# Minibinder variants against a CREG-like beta-barrel protein

The target is a CREG-like beta-barrel domain-containing protein from the CUG-Ser1 clade.

Target sequence: MKLGTILTCGILASFTLAFGGDEIVLERIPDEDEAASIARTLVARESLANINTFTSIPGRTGPIPVSLMEYYADCDNDGDPYWLVVDIGSTNRNIARGSSFSWTIRVGDHPRNDDVDPNYPGAIPSSPAGSPRINLVGRLENVTFSNPRELIKLERCFVARHPDAKYWLPYNPITPHNSHWTKFVVEEIYMVGGFGDRAYIGTIDSKKYHQASTLPNEMKY

Starting minibinder, 66 residues: SELEKLVRKVFDESIPKGDDLYDNLFDFAVRMSHSFIKEFKKKHGREPTEAEITEFLKNFFRAFNQ

Folding the sequences together gives this model.
Amino acid sequence: MKLGTILTCGILASFTLAFGGDEIVLERIPDEDEAASIARTLVARESLANINTFTSIPGRTGPIPVSLMEYYADCDNDGDPYWLVVDIGSTNRNIARGSSFSWTIRVGDHPRNDDVDPNYPGAIPSSPAGSPRINLVGRLENVTFSNPRELIKLERCFVARHPDAKYWLPYNPITPHNSHWTKFVVEEIYMVGGFGDRAYIGTIDSKKYHQASTLPNEMKY
Amino acid sequence: SELEKLVRKVFDESIPKGDDLYDNLFDFAVRMSHSFIKEFKKKHGREPTEAEITEFLKNFFRAFNQ
């Protein structure tokens, strides 16, 4: 019998049973409260989302689903991330024309320098299919601050996550395209926490999602 | 640029160098000045004067100090 990975936060417990020459890892399935913390951790730690919309293609009948990468940051650490919208971008134009939309966020979608963080909670570095991903539905609100300092703090946070976004900030005179800030107010959360026999699969209550804390970096799955 | 020099002059009279957002506030003020000039031209059909830009900046920096 060989010892495997032990998670110490009480959200996940795992142990390894050796069988013959092979190692078998048995993991307890997270409950909804633990899943909410994992989802909040995804939103807090990742910085890219695929935003899913519908578009029209000339010559095709009916709308076609499309999924495009967009920059985000959960700069308030409240599970409702900010999106820096380039006004002429196709994702924004689809939504402006009346498309429904959702966001997909997954573990390791945006490694700096192509590195994958092996300590990301819930990540299986060798198995993206065994790692958490979520789909989020909600509404977009235009950002309005009465104090310009709050908008500048948002800019600083977002550029720390996306250094190249400094060239697309609103009112930038060198960019040919206007941009604006939105906040994604999350209302529905669907989680695929990993393989269906060993992970949370399902909806997460919106109140649990918003009230959950992010997980510490030392916590592994 | 001449605009950046004007912004710096008014900014340094308004925002203390020790402010933790000092560089971020300056960069934002420059960007906002470009937006003001663009909207002013659209509305009035001419460039704003230096005095008009200065008045905009003074009002803008007052909000920072609130």

The site runs from a target helix, carrying Pro148, Arg149, Leu151, Ile152, Lys153, Glu155 and Arg156, to a loop spanning Leu169 to Pro173. The binder meets that helix with its own loop, at Asp19 to Leu21, and with the end of its helix 3. Binder helix 2 reaches across both parts of the site.

All structures and binding effects here are computed predictions, not experimental findings. Each round alters the template, meaning the best design so far, and is compared with it.

## The binder loop and helices 2 and 3

Round 1 changes leucine 21 to proline in the binder loop, and predicted binding is reduced. Leu21 lies against target Arg149 and Lys153, whereas the proline variant cannot be placed reliably. Proline has less reach and restricts the backbone, and either could disturb the loop's fit. Leucine stays.

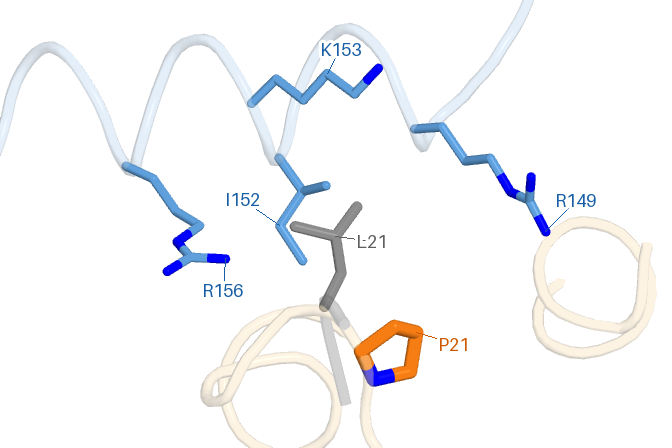
Leucine 21 to proline, with the old side chain gray, the new one orange, and target Arg149, Ile152, Lys153 and Arg156 blue. Only one of the repeated predictions is pictured each time, with dashes for its possible hydrogen bonds; the text goes by what most predictions agree on, which may be fewer bonds.

Round 2 changes methionine 32 to valine in helix 2, leaving predicted binding essentially unchanged. Met32 touches the ring of target Tyr171, while the shorter valine makes no consistent contact with the target. That contact appears to contribute little. The template keeps methionine.

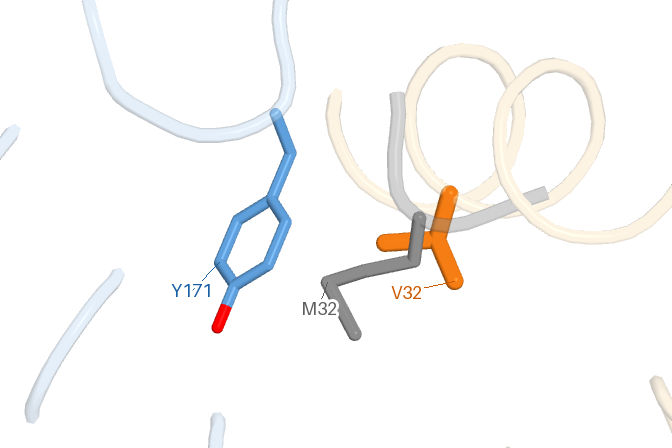
Methionine 32 to valine beside target Tyr171.

Round 3 changes phenylalanine 64 to valine in helix 3, and predicted binding is improved. Phe64 rests on target Pro148 and Ile152. Valine rests on Pro148 and Arg149 and keeps the backbone hydrogen bond to Arg149. Binder Leu21 now reaches target Ile152, and binder Phe60 reaches Pro148, although binder Leu25 and Arg31 lose touch with target Arg149 and Asn172, respectively. The smaller nonpolar side chain may let its neighbours settle around the target helix. Val64 enters the template.

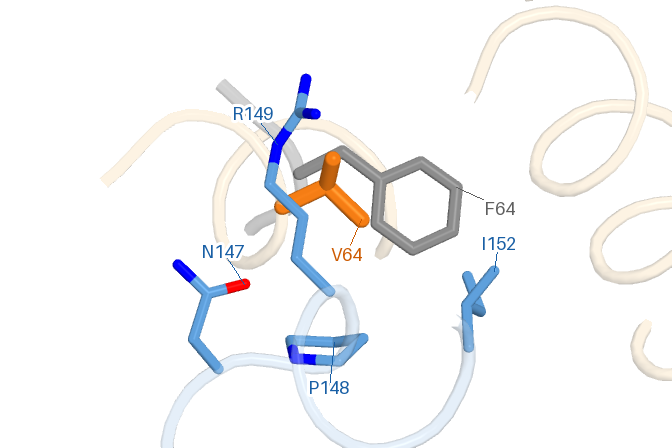
Phenylalanine 64 to valine near target Asn147, Pro148, Arg149 and Ile152.

## Binder Arg31 and the binder loop

Round 4 combines leucine 21 to arginine with arginine 31 to glutamine in helix 2. The predicted loss is large. In the template, Arg31 forms a salt bridge with target Glu155, hydrogen bonds to the backbone of Pro170, and lies along Leu169 and Tyr171. Glutamine lacks its charge, while arginine at 21 would bring a positive charge near target Arg149 and Lys153. The variant has no dependable bound arrangement, and either change could be responsible. Neither is kept.

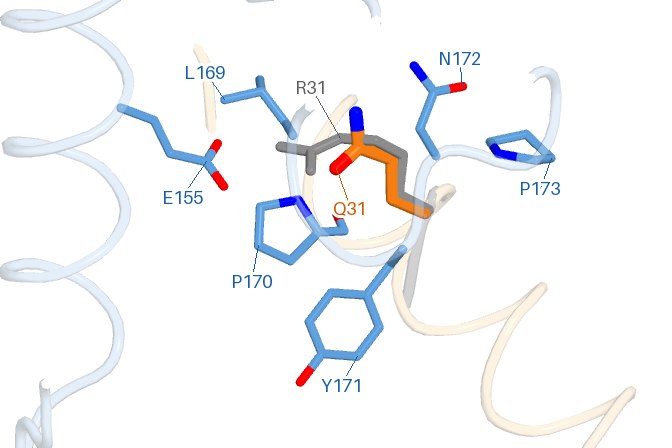
Arginine 31 to glutamine, overlaid on the template's pose, with target Glu155 and Leu169 to Pro173.

Round 5 changes arginine 31 to valine, and predicted binding is much weaker. The variant's position on the target is uncertain, but valine can supply neither the salt bridge to target Glu155 nor the hydrogen bond to Pro170. Losing this link between the target's helix and loop is a likely cause. Arginine remains.

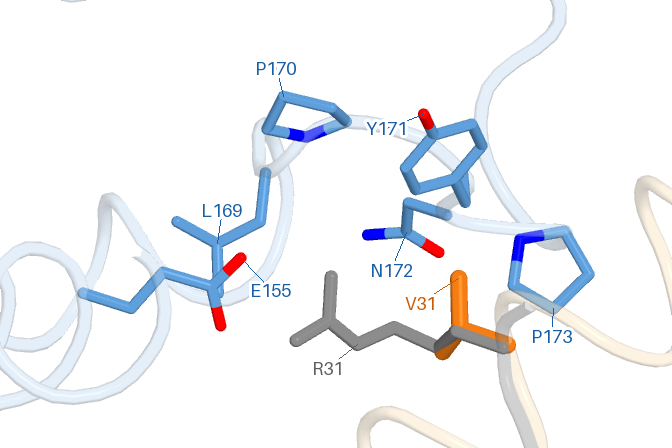
Arginine 31 to valine, laid onto the template's pose beside target Glu155, Pro170 and Tyr171.

Round 6 pairs aspartate 19 to glutamate with arginine 31 to isoleucine, and predicted binding is sharply reduced. Asp19 forms a salt bridge with target Arg149, and glutamate keeps the charge on a longer side chain. Isoleucine, like valine, lacks the polar end of Arg31. No reliable complex emerges, and this round cannot separate the two effects. Both changes are dropped.

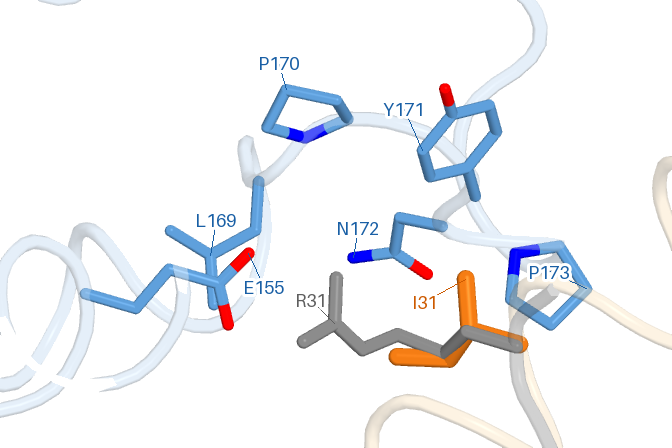
Arginine 31 to isoleucine, superimposed on the template's pose near target Glu155, Leu169 and Tyr171.

Round 7 changes isoleucine 15 to valine in the binder loop, which is predicted to be harmless but brings no clear gain. Ile15 only grazes target Arg149, and valine has no steady partner. The backbone hydrogen bond between binder Asp20 and target Arg156 also disappears, apparently at little cost. The template keeps isoleucine.

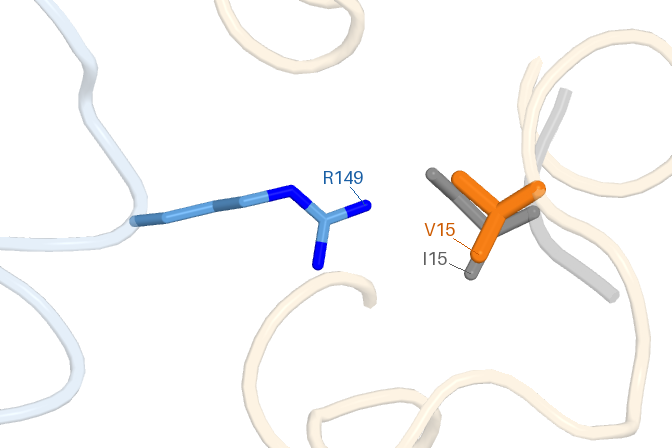
Isoleucine 15 to valine with target Arg149.

Round 8 changes aspartate 19 to leucine and gives a large predicted loss. Leucine has no charge to pair with target Arg149, and the variant finds no well-defined place on the target. This suggests that the salt bridge helps anchor the binder loop. Aspartate stays.

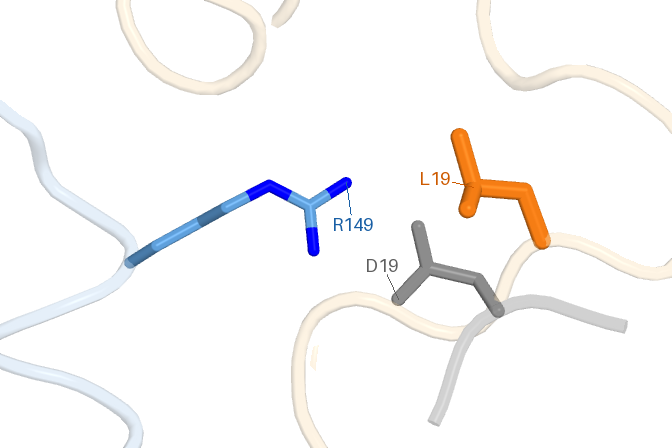
Aspartate 19 to leucine, overlaid on the template's pose next to target Arg149.

In round 9 the change is aspartate 19 to serine. Predicted binding is far weaker, and the bound arrangement is again uncertain. Serine can form hydrogen bonds but is short and neutral, so polarity alone seems a poor substitute for a carboxylate facing target Arg149. The template stands.

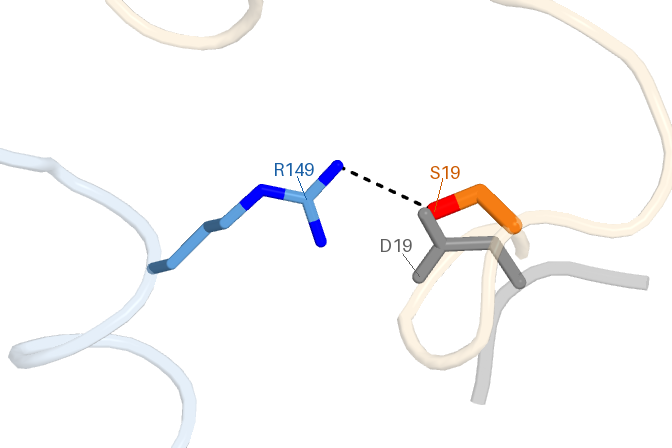
Aspartate 19 to serine beside target Arg149.

Round 10 makes the single change arginine 31 to isoleucine, which is predicted to be very harmful. As with valine, a branched nonpolar side chain cannot reproduce the polar bonds to target Glu155 and Pro170, and no trustworthy placement results. This change is enough to produce a loss like that of round 6, leaving the effect of glutamate at 19 unknown. Arg31 is retained.

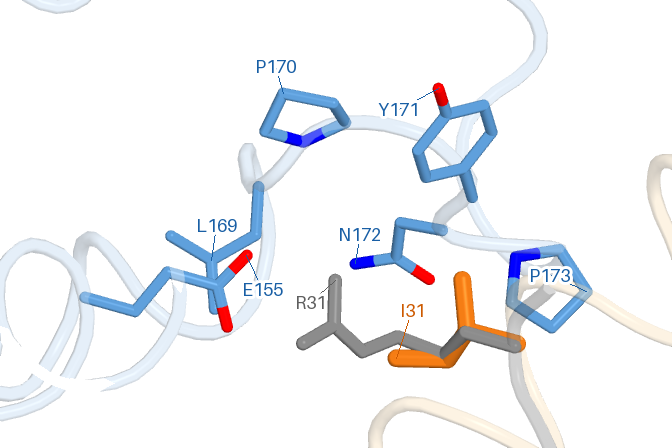
Arginine 31 to isoleucine, laid onto the template's pose, with target Glu155 and Leu169 to Pro173.

## Along the target helix

Round 11 changes valine 64 to glutamine, and predicted binding is greatly reduced. Glutamine still touches target Pro148 but loses both the packing and the backbone hydrogen bond with Arg149. Binder Ala63, Phe28 and Asp20 lose their links to target Pro148, Glu155 and Arg156, respectively. New contacts from binder Asn24, Leu25 and Phe28 evidently do not compensate. Together with round 3, this suggests that position 64 suits a compact nonpolar side chain better than a bulky or polar one. Valine stays.

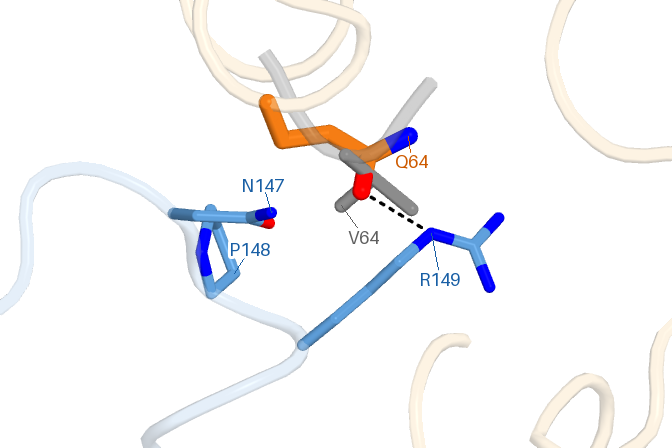
Valine 64 to glutamine near target Asn147, Pro148 and Arg149.

Round 12 changes aspartate 19 to asparagine and leucine 21 to glutamine. A large predicted loss follows. Asparagine keeps roughly the shape of aspartate without its charge, and glutamine puts an amide where leucine meets target Arg149, Ile152 and Lys153. The complex is too uncertain to show new contacts, and the loss cannot be assigned to one change. Neither is carried forward.

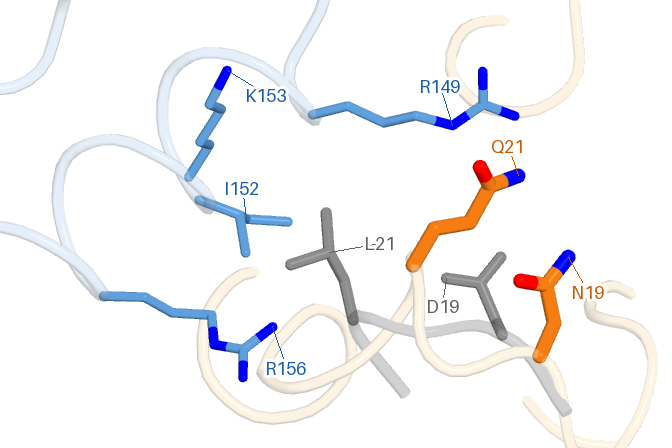
Leucine 21 to glutamine and aspartate 19 to asparagine, with target Arg149, Ile152, Lys153 and Arg156.

Round 13 combines aspartate 19 to tyrosine with leucine 25 to lysine in helix 2, and predicted binding is much weaker. Tyrosine removes the charge facing target Arg149, while lysine brings a charge to where Leu25 touches the nonpolar target Ile152. Both are plausible causes, but the variant has no reliable placement. The template stays as it is.

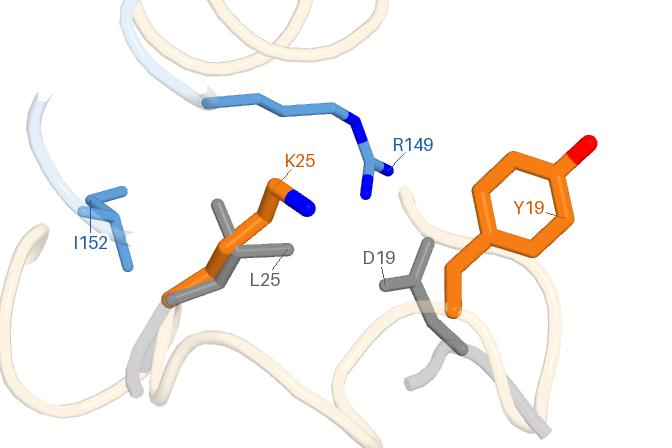
Leucine 25 to lysine and aspartate 19 to tyrosine, overlaid on the template's pose with target Arg149 and Ile152.

Round 14 changes leucine 25 to glycine, which is predicted to be strongly harmful. Glycine only brushes target Ile152, where leucine makes firm contact. Binder Leu21 also loses target Lys153, though binder Arg31 regains target Asn172. Removing the side chain probably leaves a gap, and glycine's flexibility may also loosen helix 2. The change is discarded.

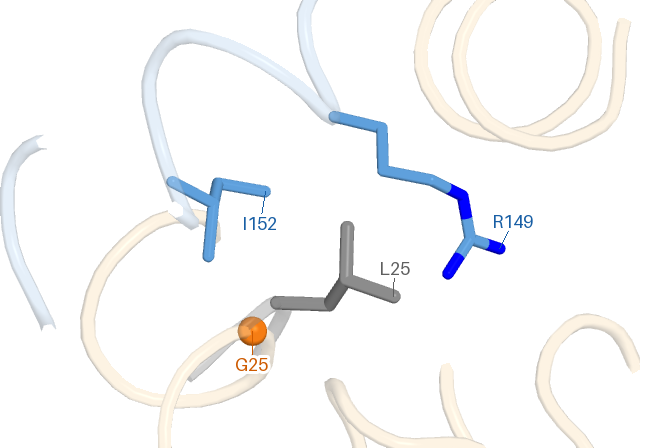
Leucine 25 to glycine beside target Arg149 and Ile152.

## Around target Tyr171 and Ile152

Round 15 changes serine 35 to lysine in helix 2, and predicted binding is about unchanged. Both residues lie against target Tyr171. Binder Arg31 gains a contact with target Asn172, while binder Ala63 loses one with target Pro148. Position 35 seems to have room for a longer, charged side chain without benefiting from it. Lysine is not adopted.

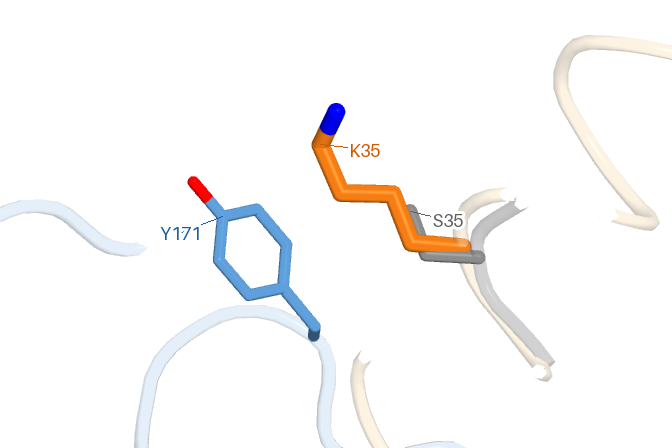
Serine 35 to lysine next to target Tyr171.

Round 16 pairs leucine 25 to isoleucine with serine 35 to histidine. The predicted gain is large. Each position keeps its partner, Ile25 against target Ile152 and His35 against target Tyr171. Target Arg156 gains a salt bridge with binder Asp20 and a contact with binder Asn24. Isoleucine's branching may fit more closely, and histidine may offer the tyrosine ring a broader surface, but neither change can be credited separately. Both enter the template.

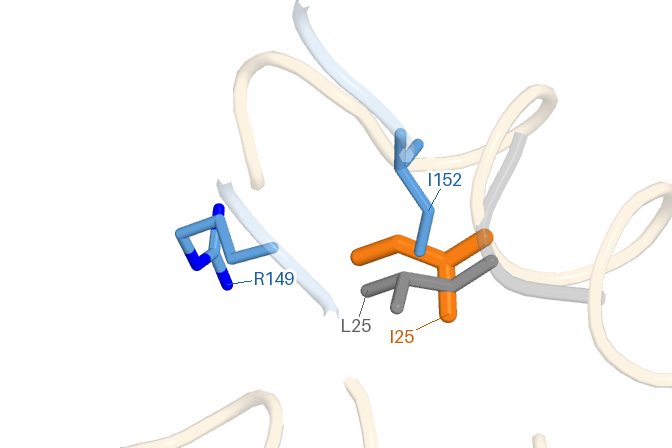
Leucine 25 to isoleucine with target Arg149 and Ile152.

Round 17 changes leucine 21 to glutamine, and predicted binding is far weaker. In this template Leu21 nestles among target Arg149, Ile152, Lys153 and Arg156, whereas glutamine only skims the first three. Binder Asp20 loses its salt bridge and backbone hydrogen bond to Arg156, and binder Arg31 loses contact with target Tyr171. Despite the surrounding charges, this patch probably favors a nonpolar partner, because Ile152 and the hydrocarbon stems of arginine and lysine offer a greasy surface. Glutamine here could also account for round 12, so the effect of asparagine at 19 remains open. Leucine stays.

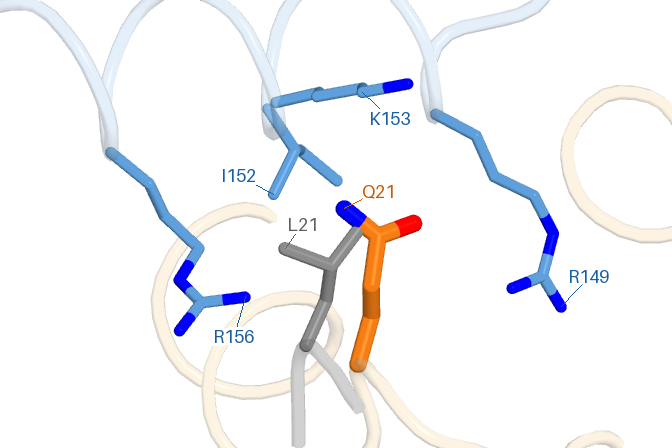
Leucine 21 to glutamine among target Arg149, Ile152, Lys153 and Arg156.

## The whole interface

The best design is the template from round 16, whose predicted binding is much stronger than that of the starting minibinder. It carries leucine 25 to isoleucine, serine 35 to histidine and phenylalanine 64 to valine.

Final sequence: SELEKLVRKVFDESIPKGDDLYDNIFDFAVRMSHHFIKEFKKKHGREPTEAEITEFLKNFFRAVNQ

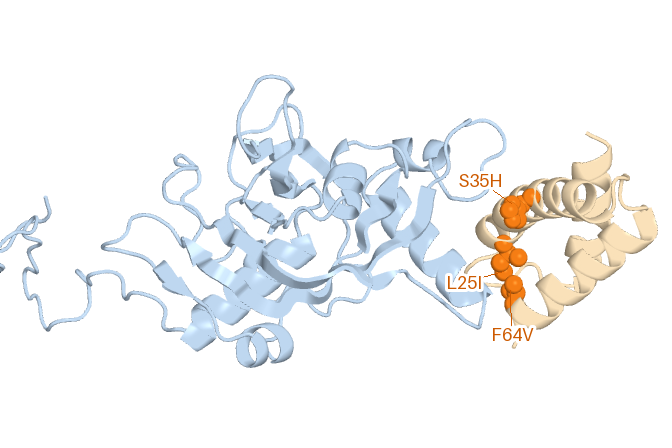
The final complex, with the target pale blue, the binder pale orange, and the changed side chains Ile25, His35 and Val64 as orange spheres.

The predictions favor a binder with two charged anchors: aspartate at 19, facing target Arg149, and arginine at 31, joining target Glu155 to the loop around Pro170. Along the target helix they favor nonpolar side chains, with leucine at 21 and isoleucine or leucine at 25 against target Ile152, and a compact valine at 64 against target Pro148 and Arg149. The best combination has Ile25 together with His35, accompanied by a salt bridge from binder Asp20 to target Arg156. Binder Phe28 also lies centrally in the modelled interface, though no round tests it.

Binder positions 15, 32 and 35 tolerate the substitutions tried. The predictions argue against removing the charge at 19 or 31, placing proline or glutamine at 21, stripping away the side chain at 25, and using a bulky aromatic or a polar amide at 64.